The target is a PKD domain-containing protein from Phaeodactylibacter, possibly a single domain of it. Its site consists mostly of strands and loops, which an 84-residue minibinder meets mainly with its first helix and its first and fourth strands. Nothing here is measured: structures and binding effects alike are computational predictions.

Target: PFQVQFYDLSDYEPAEWLWDFGDGSTSTDTLPQHTFPGYGTYEVCLTVSNGNGSGMQCKELEFTMPNSTAEAEREAISATAFPNPFQERFSLSLRPGWLPVDAWLEVYDAVGRQVHRQPLRAGVNGVELAGQPGGVYVWRVVQRGQVLRVGKIVKL

Starting binder: MTDDERLRRLEEAMERSYERLDELLAENGLSLDDFRDVKVNEVDENSAVIEFLVLPADGSRWTFVFEVRLGDPVSIVAIEVRRA

Backbone model:
């Protein structure tokens, strides 16, 4: 079972809320907490109204078993790169509160040649690859010679 | 919107989401020590979904999902706090 607390933060000031969780359950709470019965995909729709009209927005929530959960959860640090794909530059966001002392970003092309290296600062790190061809690149976060995180990103 | 402007808005979205995450962690008895991963899903030109994975010692699995409008200013329009 999967417990979810929902927050709708739009500026619309509705008088009524109707949540349809896509599992046969509904709620009129503004900030409902709902427990989904298991893995799967659920279409959750929120209808809001105020006497002058109504609106509905839907989204899919998917609960899947984590693939290779032990491997993903043992990464030494969290890092994520965006956008993917990117044109000339991307940002690498590091785990909040991690201090990257003696830490570096390394970027490799598809044949394994290092094409970029830069020191890392806490938080968000801008990465410029404007002079590189389109293709798949591998990036690594390395601290004192130890690889802490690896990822892939596509340049256009 | 240009790719450079979209990147700047995604960076702002990430910063705002981390600030709100800190509050939600406290509300649920969690800490940044339990934070493990973040994913950015670029839904379309004007929106993104940022997902944070938090794994406390009790074995529960928490996902904080932020829906963000990449407007000017960037705004968080919905949050889901998922616990498994």

Each trial makes substitutions in the incumbent, the best binder so far.

Q: Are D3V, D4N and E67K together a predicted improvement or regression?

A: A large regression. In the starting binder, helix residue D3 hydrogen-bonds to target Q87, D4 grazes target R89, and E67 on the third strand salt-bridges to target K59. The variant cannot be placed reliably. Removing acids near basic residues, and setting lysine against lysine, may explain this, but no substitution is isolated.

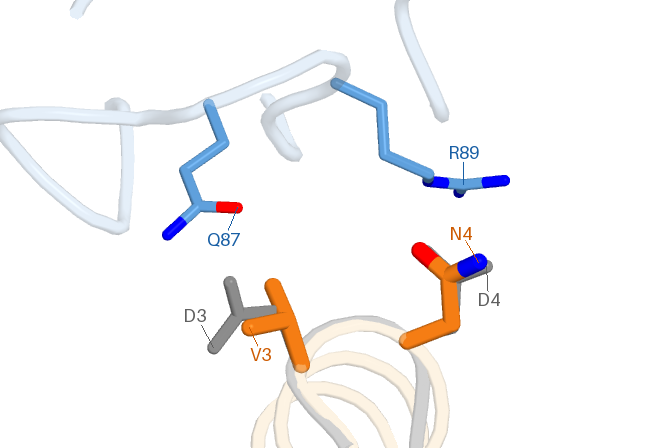
D3V and D4N near target Q87 and R89, with old side chains gray, new ones orange and target residues blue. These views use one predicted model apiece and draw its polar contacts as dashes; a bond that most other predictions lack is treated as absent in the text.

Q: Does I79V retain, exceed or fall short of the incumbent's predicted binding?

A: It falls short. On the binder's fourth strand, I79 pairs its backbone with target Y7 and lies against target Y7 and L9. Valine, one carbon smaller, keeps the Y7 contacts but misses L9, a possible cost in this design.

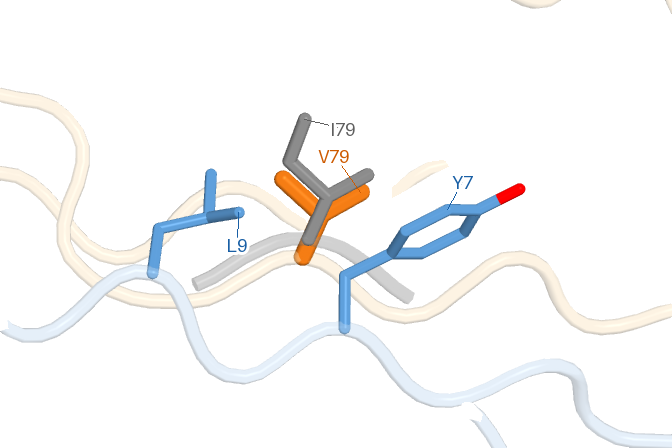
I79V beside target Y7 and L9.

Q: Can I order F35M, E42Y and R82Y together without expecting to lose binding?

A: Yes, predicted binding holds steady, though the incumbent stays. Binder loop residue 35 keeps target R95 but loses S78. On the first strand, tyrosine 42 still touches target P83 but gives up the hydrogen bond to the N84 backbone. On the fourth, tyrosine 82 covers target V4, L61 and F63 as arginine does, suggesting that this spot values nonpolar surface over charge.

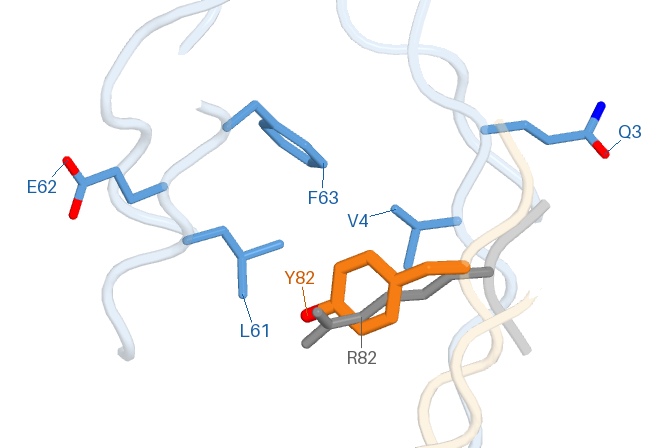
R82Y near target V4, L61 and F63.

Q: Does combining L10T, E42M and E80R favour or disfavour predicted binding?

A: It strongly disfavours it. The incumbent's helix residue L10 rests on target F82, its E42 bonds to the target N84 backbone, and its fourth-strand E80 salt-bridges to target K59 while touching V4, F6 and L61. No dependable complex emerges for the variant. Charge repulsion, lost hydrophobic cover and a lost hydrogen bond could all contribute.

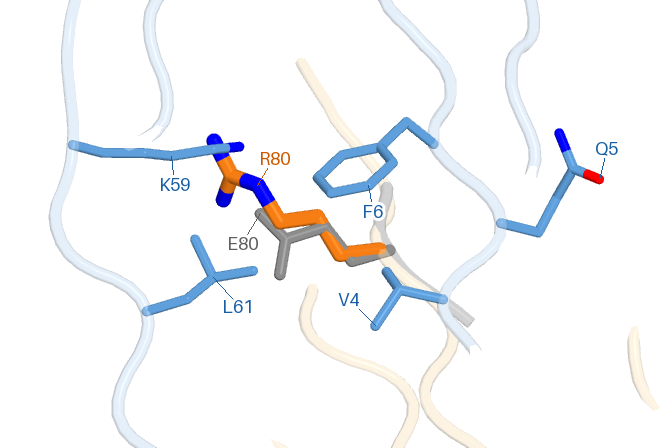
E80R, laid onto the earlier design's pose, near target V4, F6, K59 and L61.

Q: In terms of predicted binding, is A84Q an improvement or a regression?

A: An improvement, and it becomes the incumbent. The binder's terminal alanine touches only target F2. Glutamine also reaches target F63 and hydrogen-bonds to the T64 backbone. Its length and polar tip probably secure the end of the fourth strand.

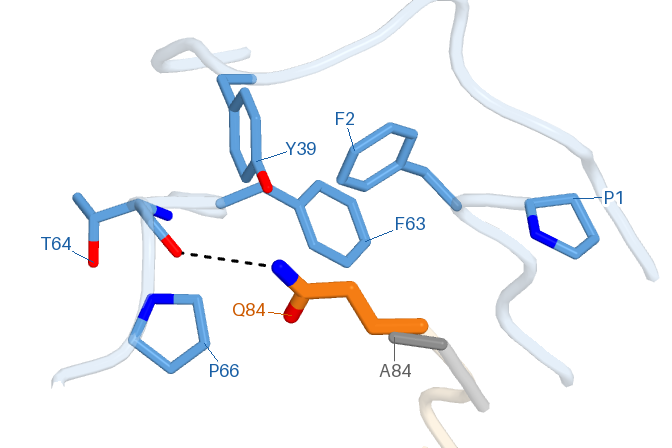
A84Q with target F2, F63 and T64.

Q: Does the variant with L32P, R36E and R69Y retain, exceed or fall short of the incumbent's predicted binding?

A: It falls far short. All three binder positions start with only glancing contacts. Loop proline 32 brushes target R95 but no longer P96, first-strand glutamate 36 settles against target R74, and third-strand tyrosine 69 finds no lasting partner. Binder Q84 also loses its hydrogen bond. These shifts do not clearly explain so large a drop.

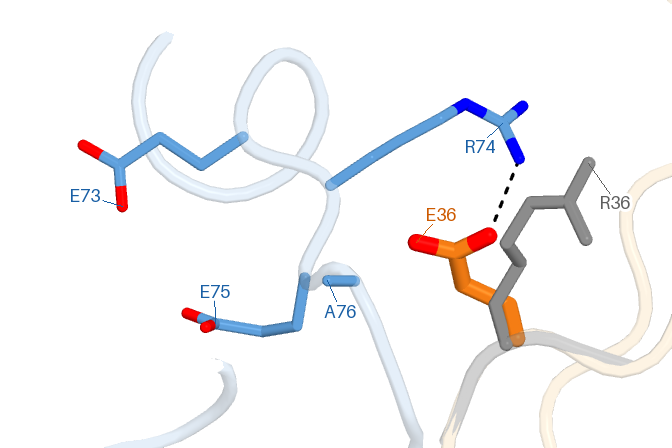
R36E near target E73, R74 and E75.

Q: Can I order V40L without expecting weaker binding?

A: Yes, modelled binding is about unchanged, and the incumbent stays. On the binder's first strand, valine only skims target T80 and F82, whereas the longer leucine sits against F82. The salt bridge from binder D37 to target R149 disappears, perhaps offsetting that gain.

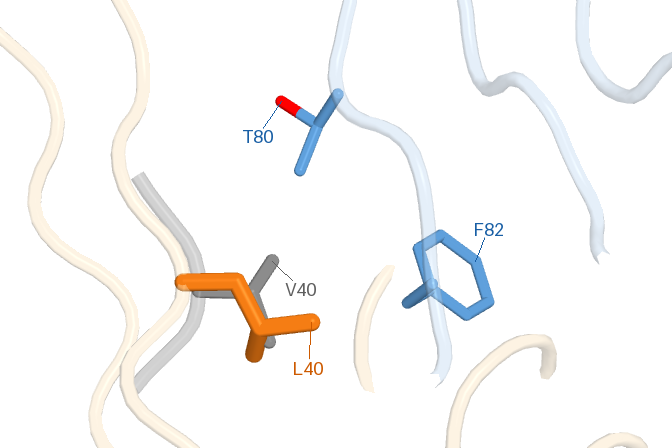
V40L beside target T80 and F82.

Q: Do L32W, E67D and A78S together favour or disfavour predicted binding?

A: They do neither, and are not kept. The binder's broad tryptophan 32 covers target R95 and P96, which leucine scarcely reaches. Aspartate 67 preserves the salt bridge to target K59, while fourth-strand serine 78, like alanine, makes only faint contacts. The extra packing brings no evident net benefit.

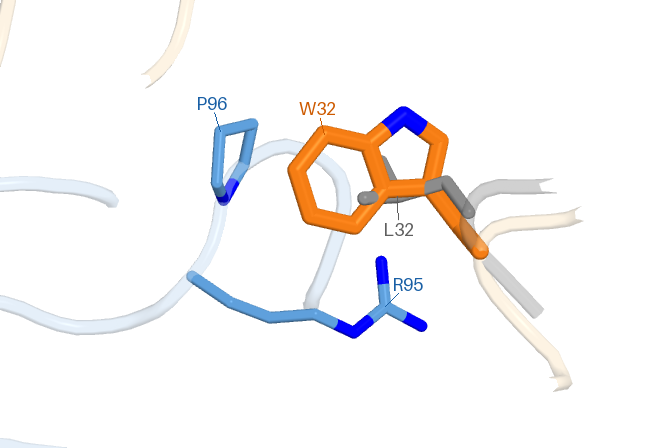
L32W with target R95 and P96.

Q: Is the combination of L53H, L55E and R61N a predicted improvement or regression?

A: A regression. Binder L53, on the second strand, and L55, in a loop, both lean on target E71; neither replacement holds a contact. Third-strand R61 salt-bridges to target E71 and touches P66, but the short, neutral asparagine only grazes P66. Releasing E71 is a plausible shared cause.

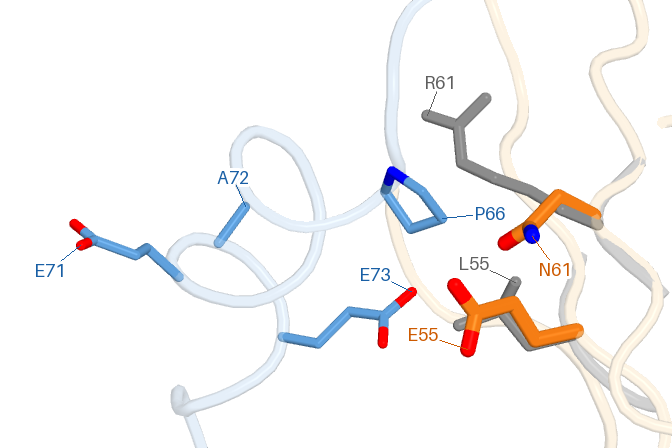
R61N and L55E near target P66 and E71.

Q: Does V81R retain, exceed or fall short of the incumbent's computed binding?

A: It falls short. Arginine keeps the fourth strand's backbone pairing with target Q5 and adds packing there, but binder Q84 loses its bond to target T64. Valine suits strands well, so replacing it may unsettle this end, despite new hydrogen bonds elsewhere.

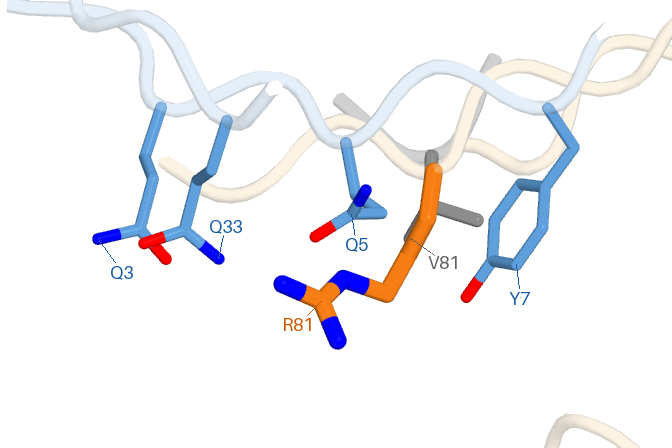
V81R near target Q3, Q5 and Y7.

Q: Can I order L32W, V40L and E67D together without expecting to lose binding?

A: Yes, binding is predicted to improve, and this becomes the incumbent. Binder W32 lies on target P96, L40 firms up contact with target T80 and F82, and D67 retains the bridge to target K59. Each substitution has appeared in a trial with no net gain, so the benefit seems to belong to the combination.

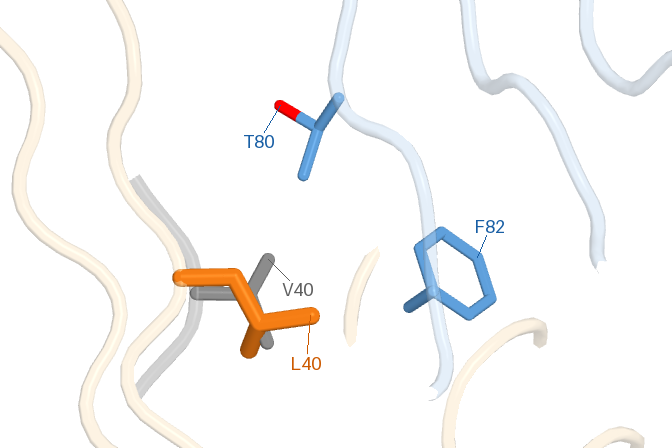
V40L against target T80 and F82.

Q: Does combining A48V, G71T and A78S favour or disfavour predicted binding?

A: It favours binding, giving a new incumbent. Binder positions 48, on the second strand, and 71, in a loop, have no sustained target contact before or after. Serine 78 now hydrogen-bonds to target K59, which alanine's side chain cannot do. That may help, but A78S forms no such bond in its earlier trial, and the other substitutions could act through the fold.

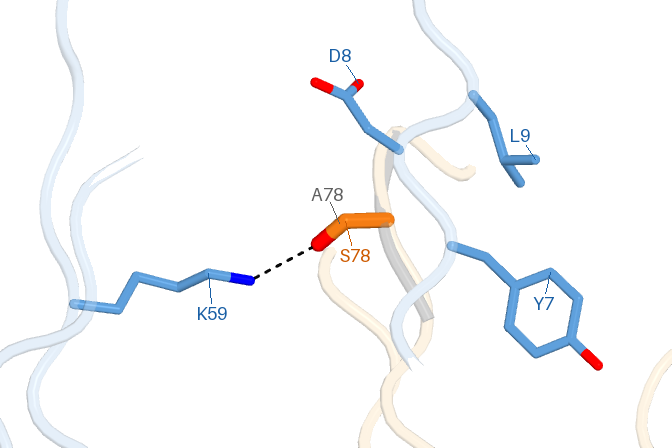
A78S near target Y7, L9 and K59.

Q: Are E11Q, R36E and S78E together a predicted improvement or regression?

A: A large regression. On the binder's helix, glutamine 11 keeps the hydrogen bond to target S91 and contacts with F82 and V124, but packs less on S91. Glutamate 36 loses a backbone hydrogen bond to target S78, while glutamate 78 trades its hydrogen bond to target K59 for a salt bridge. Binder Y18 and W32 leave target R95, and binder Q84 loses its hydrogen bond. R36E recurs in a large drop, though never alone.

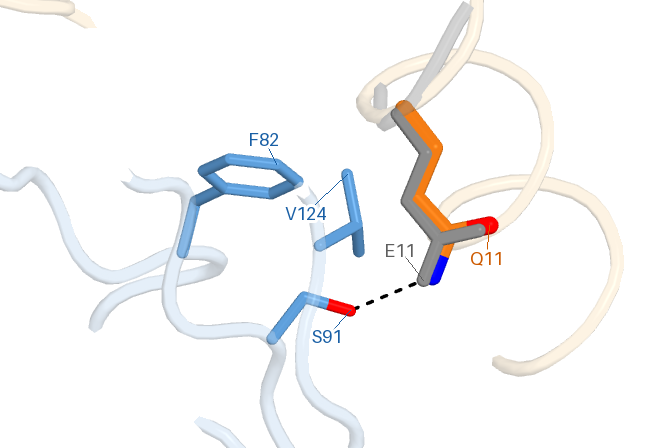
E11Q with target F82, S91 and V124.

Q: Does the variant with L7Y, R36S and D67R retain, exceed or fall short of the incumbent's predicted binding?

A: It falls far short. The binder's helix residue L7 touches target F82 and R89; tyrosine keeps R89 and reaches P83, F90 and S91, but leaves F82. Serine 36 bonds to target E73 instead of S78. Arginine 67 replaces the salt bridge with a positive charge beside target K59. Repulsion is a likely contributor, though the blame cannot be divided.

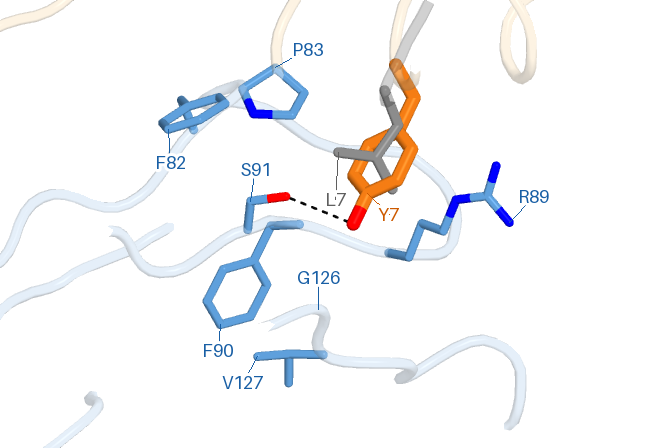
L7Y near target F82, P83, R89, F90 and S91.

Q: Can I order L7F without expecting weaker binding?

A: No, predicted binding drops. Like tyrosine, the binder's phenylalanine keeps target R89 and spreads over P83, F90 and S91 while abandoning F82. This single substitution suggests that leucine's fit against F82 is worth more than a ring's wider reach.

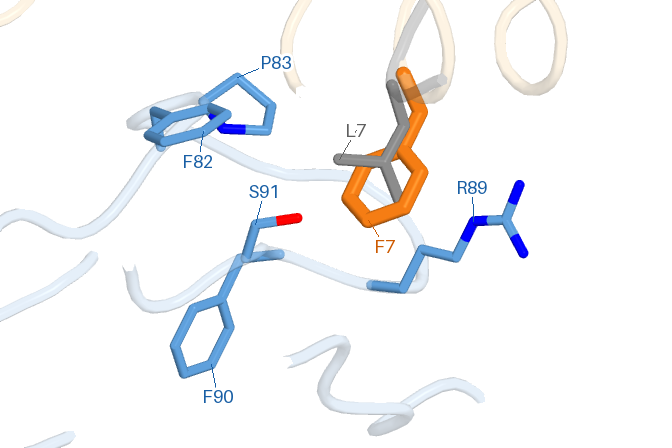
L7F near target F82, P83, R89, F90 and S91.

Q: Does I79V favour or disfavour predicted binding in the current incumbent?

A: It does neither, and the incumbent stays. Valine again keeps target Y7 and loses L9. The same local change is costly in the starting binder, so the price apparently depends on the rest of the interface.

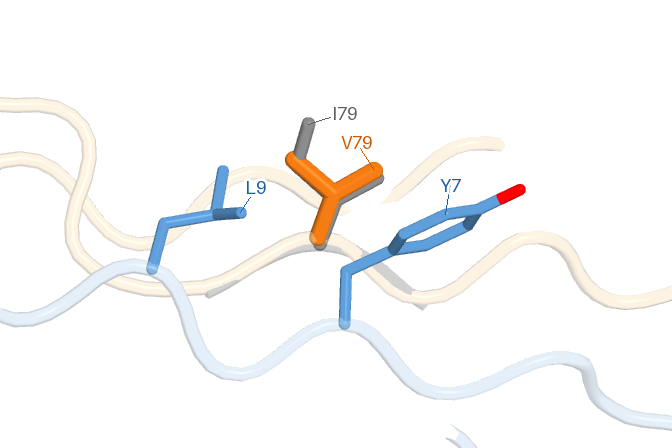
I79V with target Y7 and L9.

The best design carries L32W, V40L, A48V, E67D, G71T, A78S and A84Q. Its modelled interface is confident, and its predicted binding far exceeds the starting binder's.

Final binder: MTDDERLRRLEEAMERSYERLDELLAENGLSWDDFRDVKLNEVDENSVVIEFLVLPADGSRWTFVFDVRLTDPVSIVSIEVRRQ

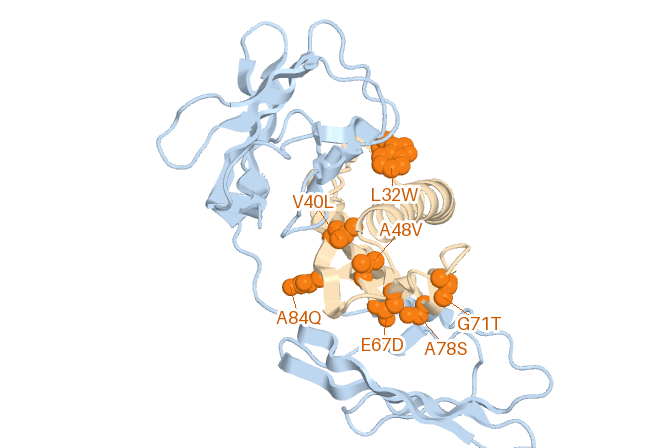
The final complex, with the target pale blue, the binder pale orange and side chains that differ from the start as orange spheres.

The predictions favour a binder whose fourth strand pairs with the target backbone at Q3, Q5, Y7 and L9. Along that binder strand, they prefer valine to arginine at 81 and glutamine to alanine at 84, with isoleucine the safer choice at 79. Target F82 suits aliphatic cover from binder L7, L10, M14 and L40, and target R95 and P96 accept the rings of binder Y18, W32 and F35. Around target K59, the best model places acids at binder 67 and 80 and serine at 78, while binder L53 and R61 hold target E71.

The predictions argue against an aromatic ring at binder position 7. On the weaker evidence of combined substitutions, they also discourage positive charges facing target K59, replacing binder R36 and stripping the contacts around target E71.